User: The target is the Mth938-like domain-containing protein from Methylophaga aminisulfidivorans.

Target sequence: MKLNLEMVSNANQIQSYGDNHIVVRLKEQMGLCEYDSNIVLTADNVYHDIELDNLENISAESMNALKALDPEVIIFATGSGFSPPMQSLVNKFNKLAIGAEFMSLGSACRTYNLLINELRRVVFVKLN

Starting minibinder: GRFDFLREEVRRFVSENPEELRRADPSEAFLDFAGPGSLLSPEIREAAHEFLEEYLEEIRREAQ

The two are predicted to dock like this:
Amino acid sequence: MKLNLEMVSNANQIQSYGDNHIVVRLKEQMGLCEYDSNIVLTADNVYHDIELDNLENISAESMNALKALDPEVIIFATGSGFSPPMQSLVNKFNKLAIGAEFMSLGSACRTYNLLINELRRVVFVKLN
Amino acid sequence: GRFDFLREEVRRFVSENPEELRRADPSEAFLDFAGPGSLLSPEIREAAHEFLEEYLEEIRREAQ
Repeated sequence: MKLNLEMVSNANQIQSYGDNHIVVRLKEQMGLCEYDSNIVLTADNVYHDIELDNLENISAESMNALKALDPEVIIFATGSGFSPPMQSLVNKFNKLAIGAEFMSLGSACRTYNLLINELRRVVFVKLN
Repeated sequence: GRFDFLREEVRRFVSENPEELRRADPSEAFLDFAGPGSLLSPEIREAAHEFLEEYLEEIRREAQ
């Protein structure tokens, strides 16, 4: 599904998505990049090295990496149903005054673009 | 205006999913559009529901 990319001129924007991939217009590059793997996306960067495979026992290293991105909000894009480990993680971020939500890939992509258009500091976490 | 981007996102979402959305109420459509929406401002959430209602009515009218 393609998304409407009316302007945030200086930010990474999600152009489109499929079953398990997103296509991103990177702010500093001509052309589009497709990501099939687990990534973390912000207005400025794409990160490939933040481990989030075990939500029941997320490492302090991964938590610190996400916090270091200075998010106002974190979107967790997953096809999985909501679970107790997901609620526990949301609660951890909420205690830090960071909004957090799990949602489907399509909902997550639309929410990311809306928040970027509102100039919010958003962290988008793609989970296969 | 401020809501132009949102209106176009909603219009596109509805136009690309007409069969699934023809019988959805605005609340069901909003969950598909942006999940619970708790990360969006109250103003954006309210406007999104209004735009969804508008475009859902349009696709139902066109299907008759």

Advisor: All structures and binding changes here come from a computational model of the interface, not from measurement.

User: The first step swaps the binder's R to S at position 12 and G to L at position 37. What happens?

Advisor: The pair ranks far worse than the start. Position 12 trades its contact with target L3 for a hydrogen bond to N4, while leucine 37 loses glycine's faint touch on target E101. Binder F5 and L39 also lose contact with target N113 and G99, respectively. New backbone hydrogen bonds elsewhere apparently don't compensate.

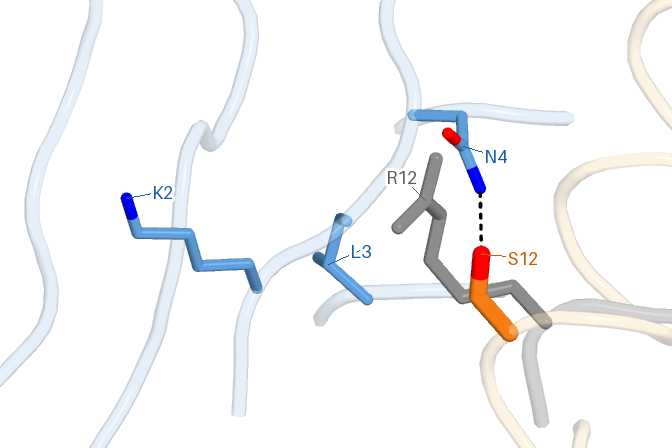
R to S at position 12 near target K2, L3 and N4, with the old side chain gray, the new one orange and target residues blue. Only one of the repeated predictions is pictured each time, with dashes for its possible hydrogen bonds; the text counts only contacts that most of the models share.

User: What about E to F at position 16 and I to N at position 44?

Advisor: Predicted binding is greatly reduced. Binder E16 lay against target M1, and I44 against target E118. The model cannot place the variant reliably, so the responsible swap is unclear.

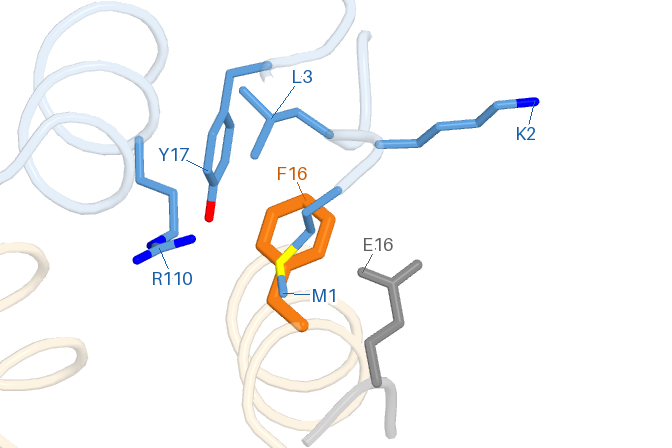
E to F at position 16, overlaid on the earlier pose, near target M1, L3 and R110.

User: And L to M at both positions 6 and 40?

Advisor: That is a large predicted loss, with no dependable binding arrangement. Both leucines touched target L114, and binder L40 also reached L115. Flexible methionine may fit this hydrophobic patch less well than branched leucine.

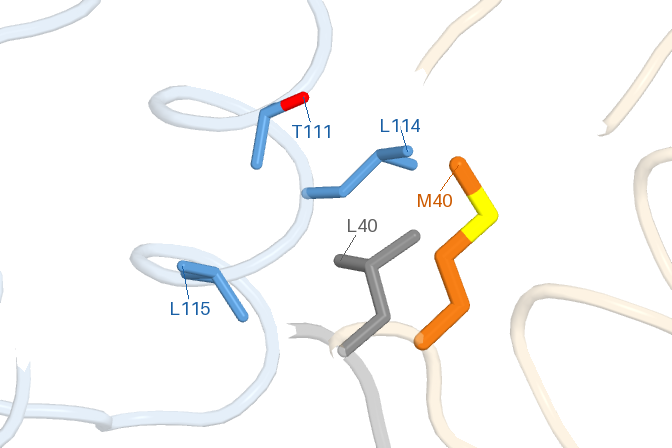
L to M at position 40, with target T111, L114 and L115.

User: How do S to E at position 27 and D to E at position 32 fare?

Advisor: They rank better, and this becomes the running best. Position 27 makes no lasting contact before or after, and position 32 keeps its backbone hydrogen bonds to target S107 and R110. Binder L31 gains a backbone bond to target S107. Glutamate favors helices, so it may steady this one, though neither swap is tested alone.

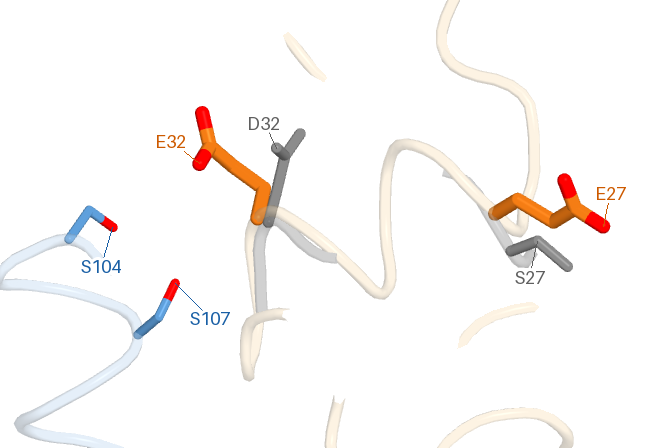
D to E at position 32 and S to E at position 27, with target S104 and S107.

User: On that design, what about F to Y at position 5, F to W at position 33 and L to V at position 40?

Advisor: The model finds this much less likely to bind and settles on no convincing pose. All three original residues touched target L114. Bulkier tryptophan could crowd that patch, or shorter valine could fall short of it.

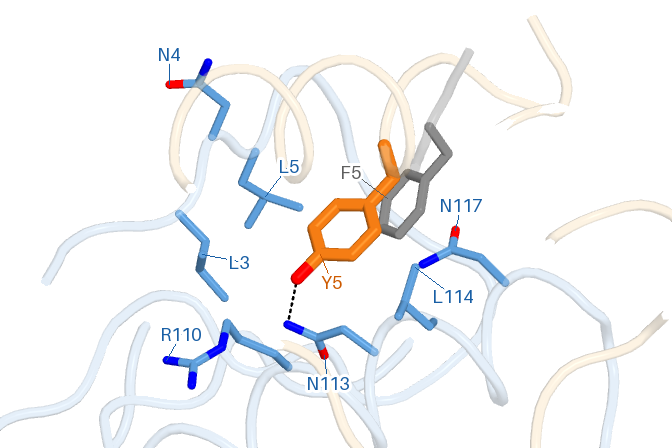
F to Y at position 5, with target N4, N113, L114 and N117.

User: Suppose F to Y at position 5 comes with E to S at position 9?

Advisor: It ranks far below the running best, and its placement is uncertain. Binder F5 rested against target N4, E6, N113, L114 and N117, while E9 hydrogen-bonded to the backbone of target N4. Serine may be too short for that bond.

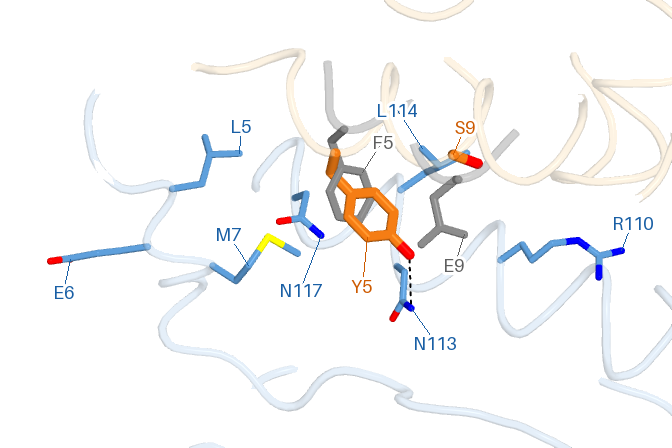
F to Y at position 5 and E to S at position 9, with target E6, N113, L114 and N117.

User: And F to Y at position 5, with L to F at position 31 and I to T at position 44?

Advisor: This is expected to enhance affinity and becomes the running best. Tyrosine keeps phenylalanine's contacts and adds a hydrogen bond to the backbone of target N4. Threonine turns simple contact with target E118 into a hydrogen bond, although binder R2 loses its salt bridge there. Position 31 retains its backbone bond to target S107.

Both new hydroxyls find partners, which plausibly helps, but the credit belongs to the set. Tyrosine's earlier losses may reflect the accompanying swaps.

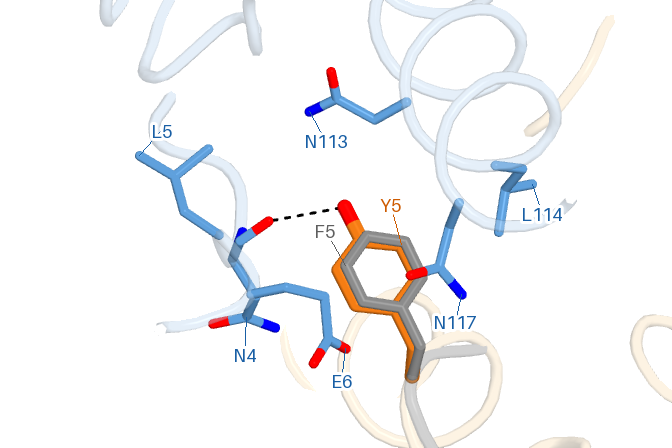
F to Y at position 5, with target N4, E6, N113, L114 and N117.

User: From there, what do E to A at position 8 and P to S at position 36 do?

Advisor: Predicted binding falls sharply. Position 8 keeps its backbone bond to target N4. Where proline lay against target E101, serine bonds to E101 and T111 and touches M103. Despite further new contacts, binder L6, F13 and F31 lose their hold on target L114, R110 and S107, respectively. Removing rigid proline may let the loop reseat the binder.

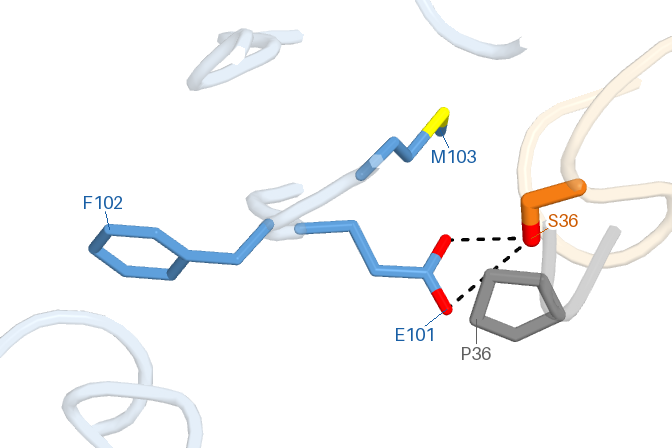
P to S at position 36, with target E101, F102 and M103.

User: Next, E to M at position 8 and F to V at position 13?

Advisor: The result is a large predicted loss. Position 8 loses its backbone bond to target N4. Valine still touches target R110, but may cover the arginine less well than an aromatic ring does.

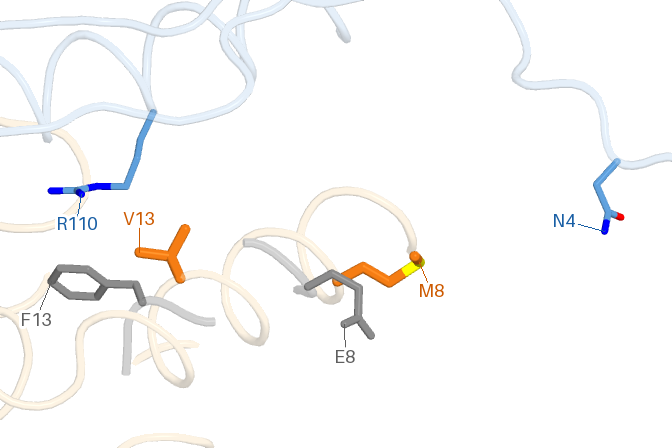
F to V at position 13 and E to M at position 8, with target N4 and R110.

User: What of E to S at position 9, P to S at position 36 and S to A at position 38?

Advisor: They rank much worse, leaving no trustworthy pose. Binder E9 bonded to target N4, while P36 touched target E101 and S38 bonded to it. Alanine lacks the hydroxyl for that bond, so both ends of the interface may suffer.

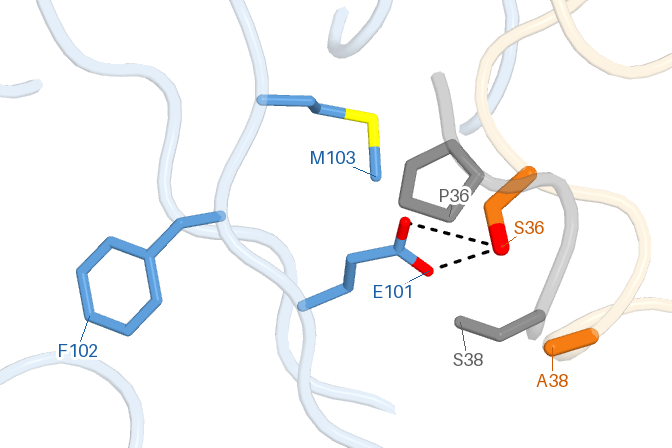
P to S at position 36 and S to A at position 38, with target E101, F102 and M103.

User: How about Y to K at position 5, E to K at position 16 and P to E at position 36?

Advisor: Affinity is expected to drop steeply, and the binder's position is unresolved. Lysine lacks the ring that spanned target N4, N113, L114 and N117, and glutamate 36 could repel target E101. The effect at position 16, previously beside target M1, cannot be separated out.

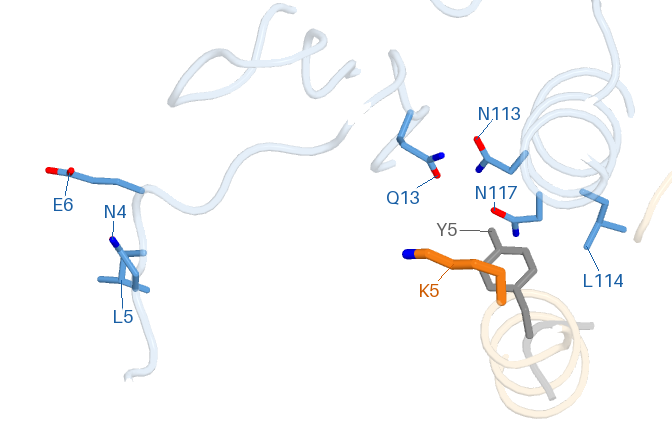
Y to K at position 5, with target N4, N113, L114 and N117.

User: And E to L at position 8 with R to N at position 12?

Advisor: Predicted binding is about unchanged, so the running best stays. Leucine preserves the backbone bond to target N4. Asparagine exchanges arginine's contacts with target L3 and N4 for a bond to the backbone of K2, and binder L40 loses contact with target L114. Neither original side chain seems indispensable.

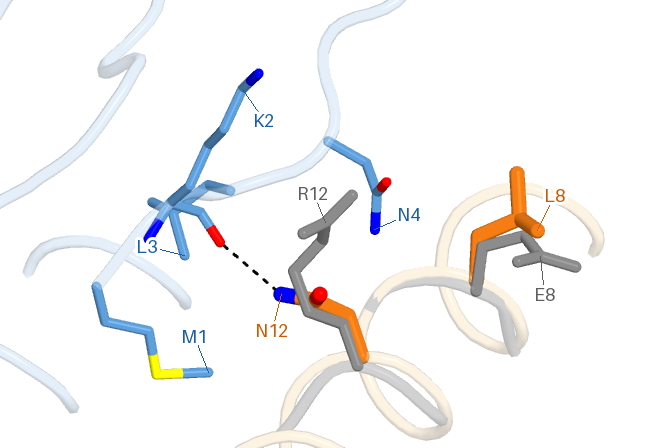
R to N at position 12 and E to L at position 8, with target K2, L3 and N4.

User: What follows from E to S at position 9 and R to E at position 12?

Advisor: By the model, binding is far less likely. Serine loses glutamate's contacts with target L3 and N4. Position 12 leaves those residues too, forming a salt bridge with target R110. The binder shifts, gaining backbone bonds to target T111 and R120, but binder Y5, F13 and F31 part from target N117, R110 and S107, respectively. The new charge pair apparently cannot repay those losses.

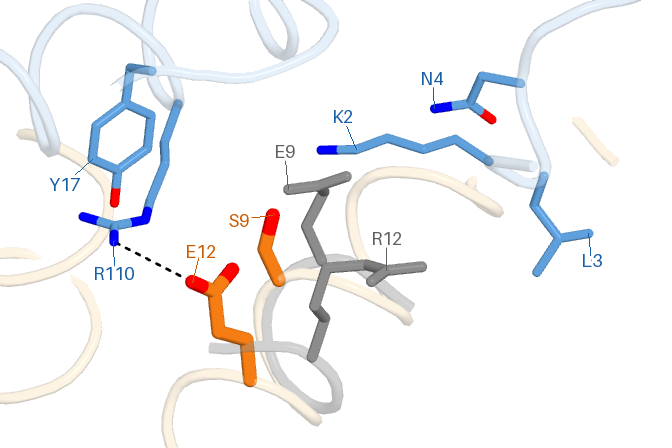
R to E at position 12 and E to S at position 9, with target L3, N4 and R110.

User: Now L to F at position 6, R to Y at position 12 and A to L at position 34?

Advisor: This ranks far worse, without a reliable placement. Binder L6 touched target L114, R12 met target L3 and N4, and A34 only grazed target M103, S107 and T111. There may be too little room for larger side chains at positions 6 or 34.

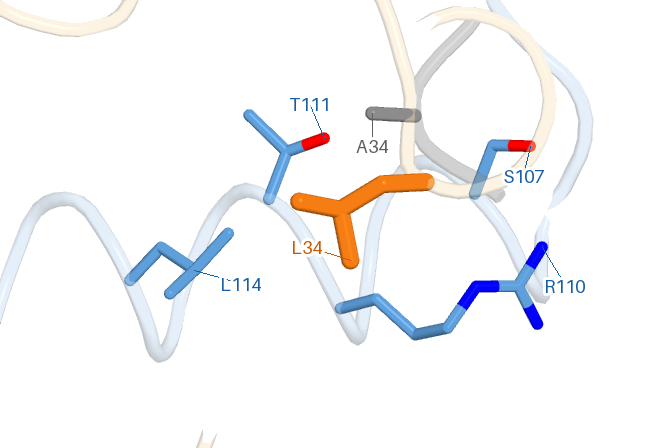
A to L at position 34, with target S107, R110, T111 and L114.

User: What about E to M at position 9, F to N at position 33 and A to G at position 34?

Advisor: A large loss is predicted, and the pose is uncertain. Methionine cannot reproduce glutamate's hydrogen bonds to target N4, and asparagine removes the ring lying against target R110 and L114. Glycine could also loosen the helix.

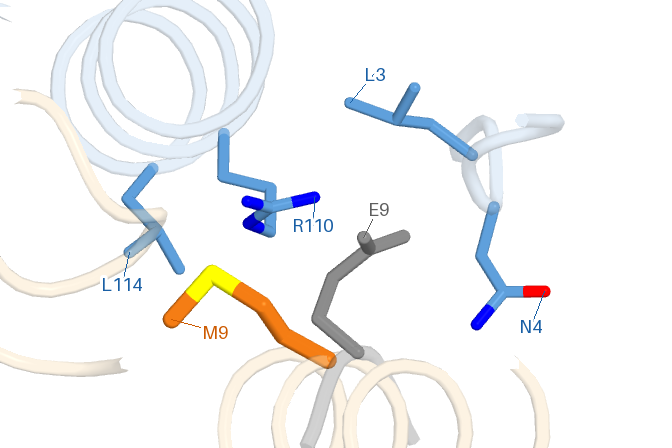
E to M at position 9, overlaid on the earlier pose, near target L3, N4 and R110.

User: And E to K at positions 8 and 9, with E to M at position 16?

Advisor: Predicted binding is reduced, though less drastically. The swapped positions lose their hold on target M1, L3 and N4, and binder F31 loses its bond to target S107. Lysine cannot accept hydrogen bonds as E9 can, which may contribute.

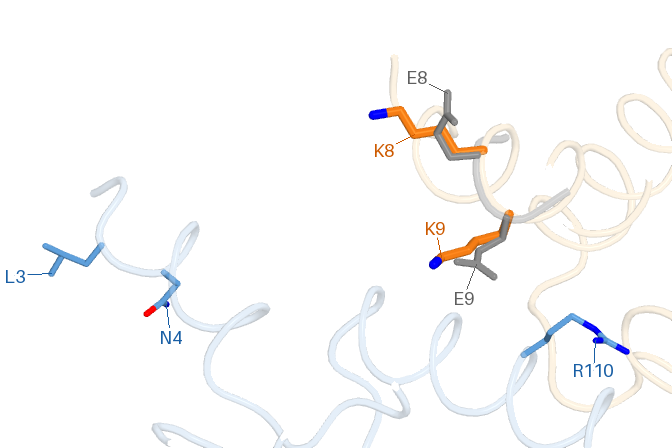
E to K at positions 8 and 9, with target L3, N4 and R110.

User: How do E to Y at position 32, F to N at position 33 and L to W at position 39 fare?

Advisor: They rank much worse, with no credible pose. Binder E32 bonded through its backbone to target S107 and R110, and asparagine again removes the neighboring ring. Tryptophan may be too large where binder L39 nestled against target V73, G99, A100, E101 and M103.

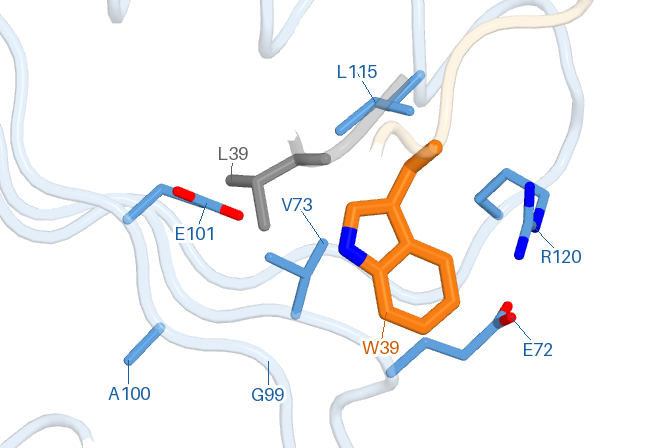
L to W at position 39, with target V73, G99, A100 and E101.

User: Which design is best overall?

Advisor: The one from step seven, which ranks better than the start and has a confidently predicted interface. It carries F to Y at position 5, S to E at position 27, L to F at position 31, D to E at position 32 and I to T at position 44.

Final sequence: GRFDYLREEVRRFVSENPEELRRADPEEAFFEFAGPGSLLSPETREAAHEFLEEYLEEIRREAQ

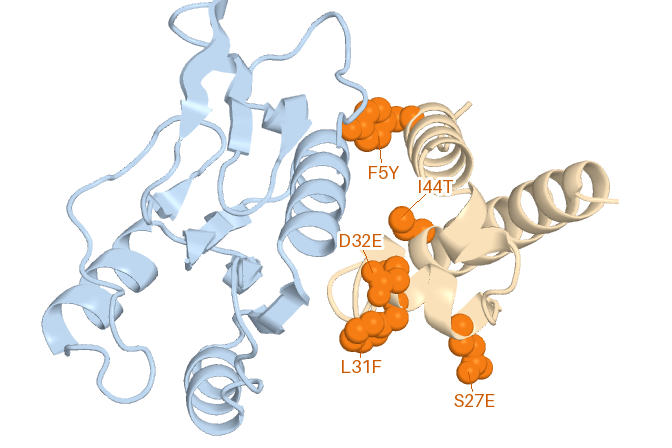
The final complex, with the target pale blue, the binder pale orange and side chains that differ from the start as orange spheres.

User: What does this target want from a binder?

Advisor: The predictions favor hydrophobic cover around target L114, R110 and V73, supplied by binder Y5, L6, F13, F33, L39 and L40. That means rings at positions 5, 13 and 33 and leucine-sized side chains at the others.

Around that core, they favor hydrogen bonds from binder Y5 and E9 to target N4, from S38 to target E101 and from T44 to target E118. The binder's backbone at positions 31 to 33 holds target S107 and R110. Positions 8 and 12 tolerate some change.

They disfavor replacing binder E9 or P36, resizing the core side chains, and gaining polar contacts at the core's expense. Because the swaps come in groups, these preferences remain inferences.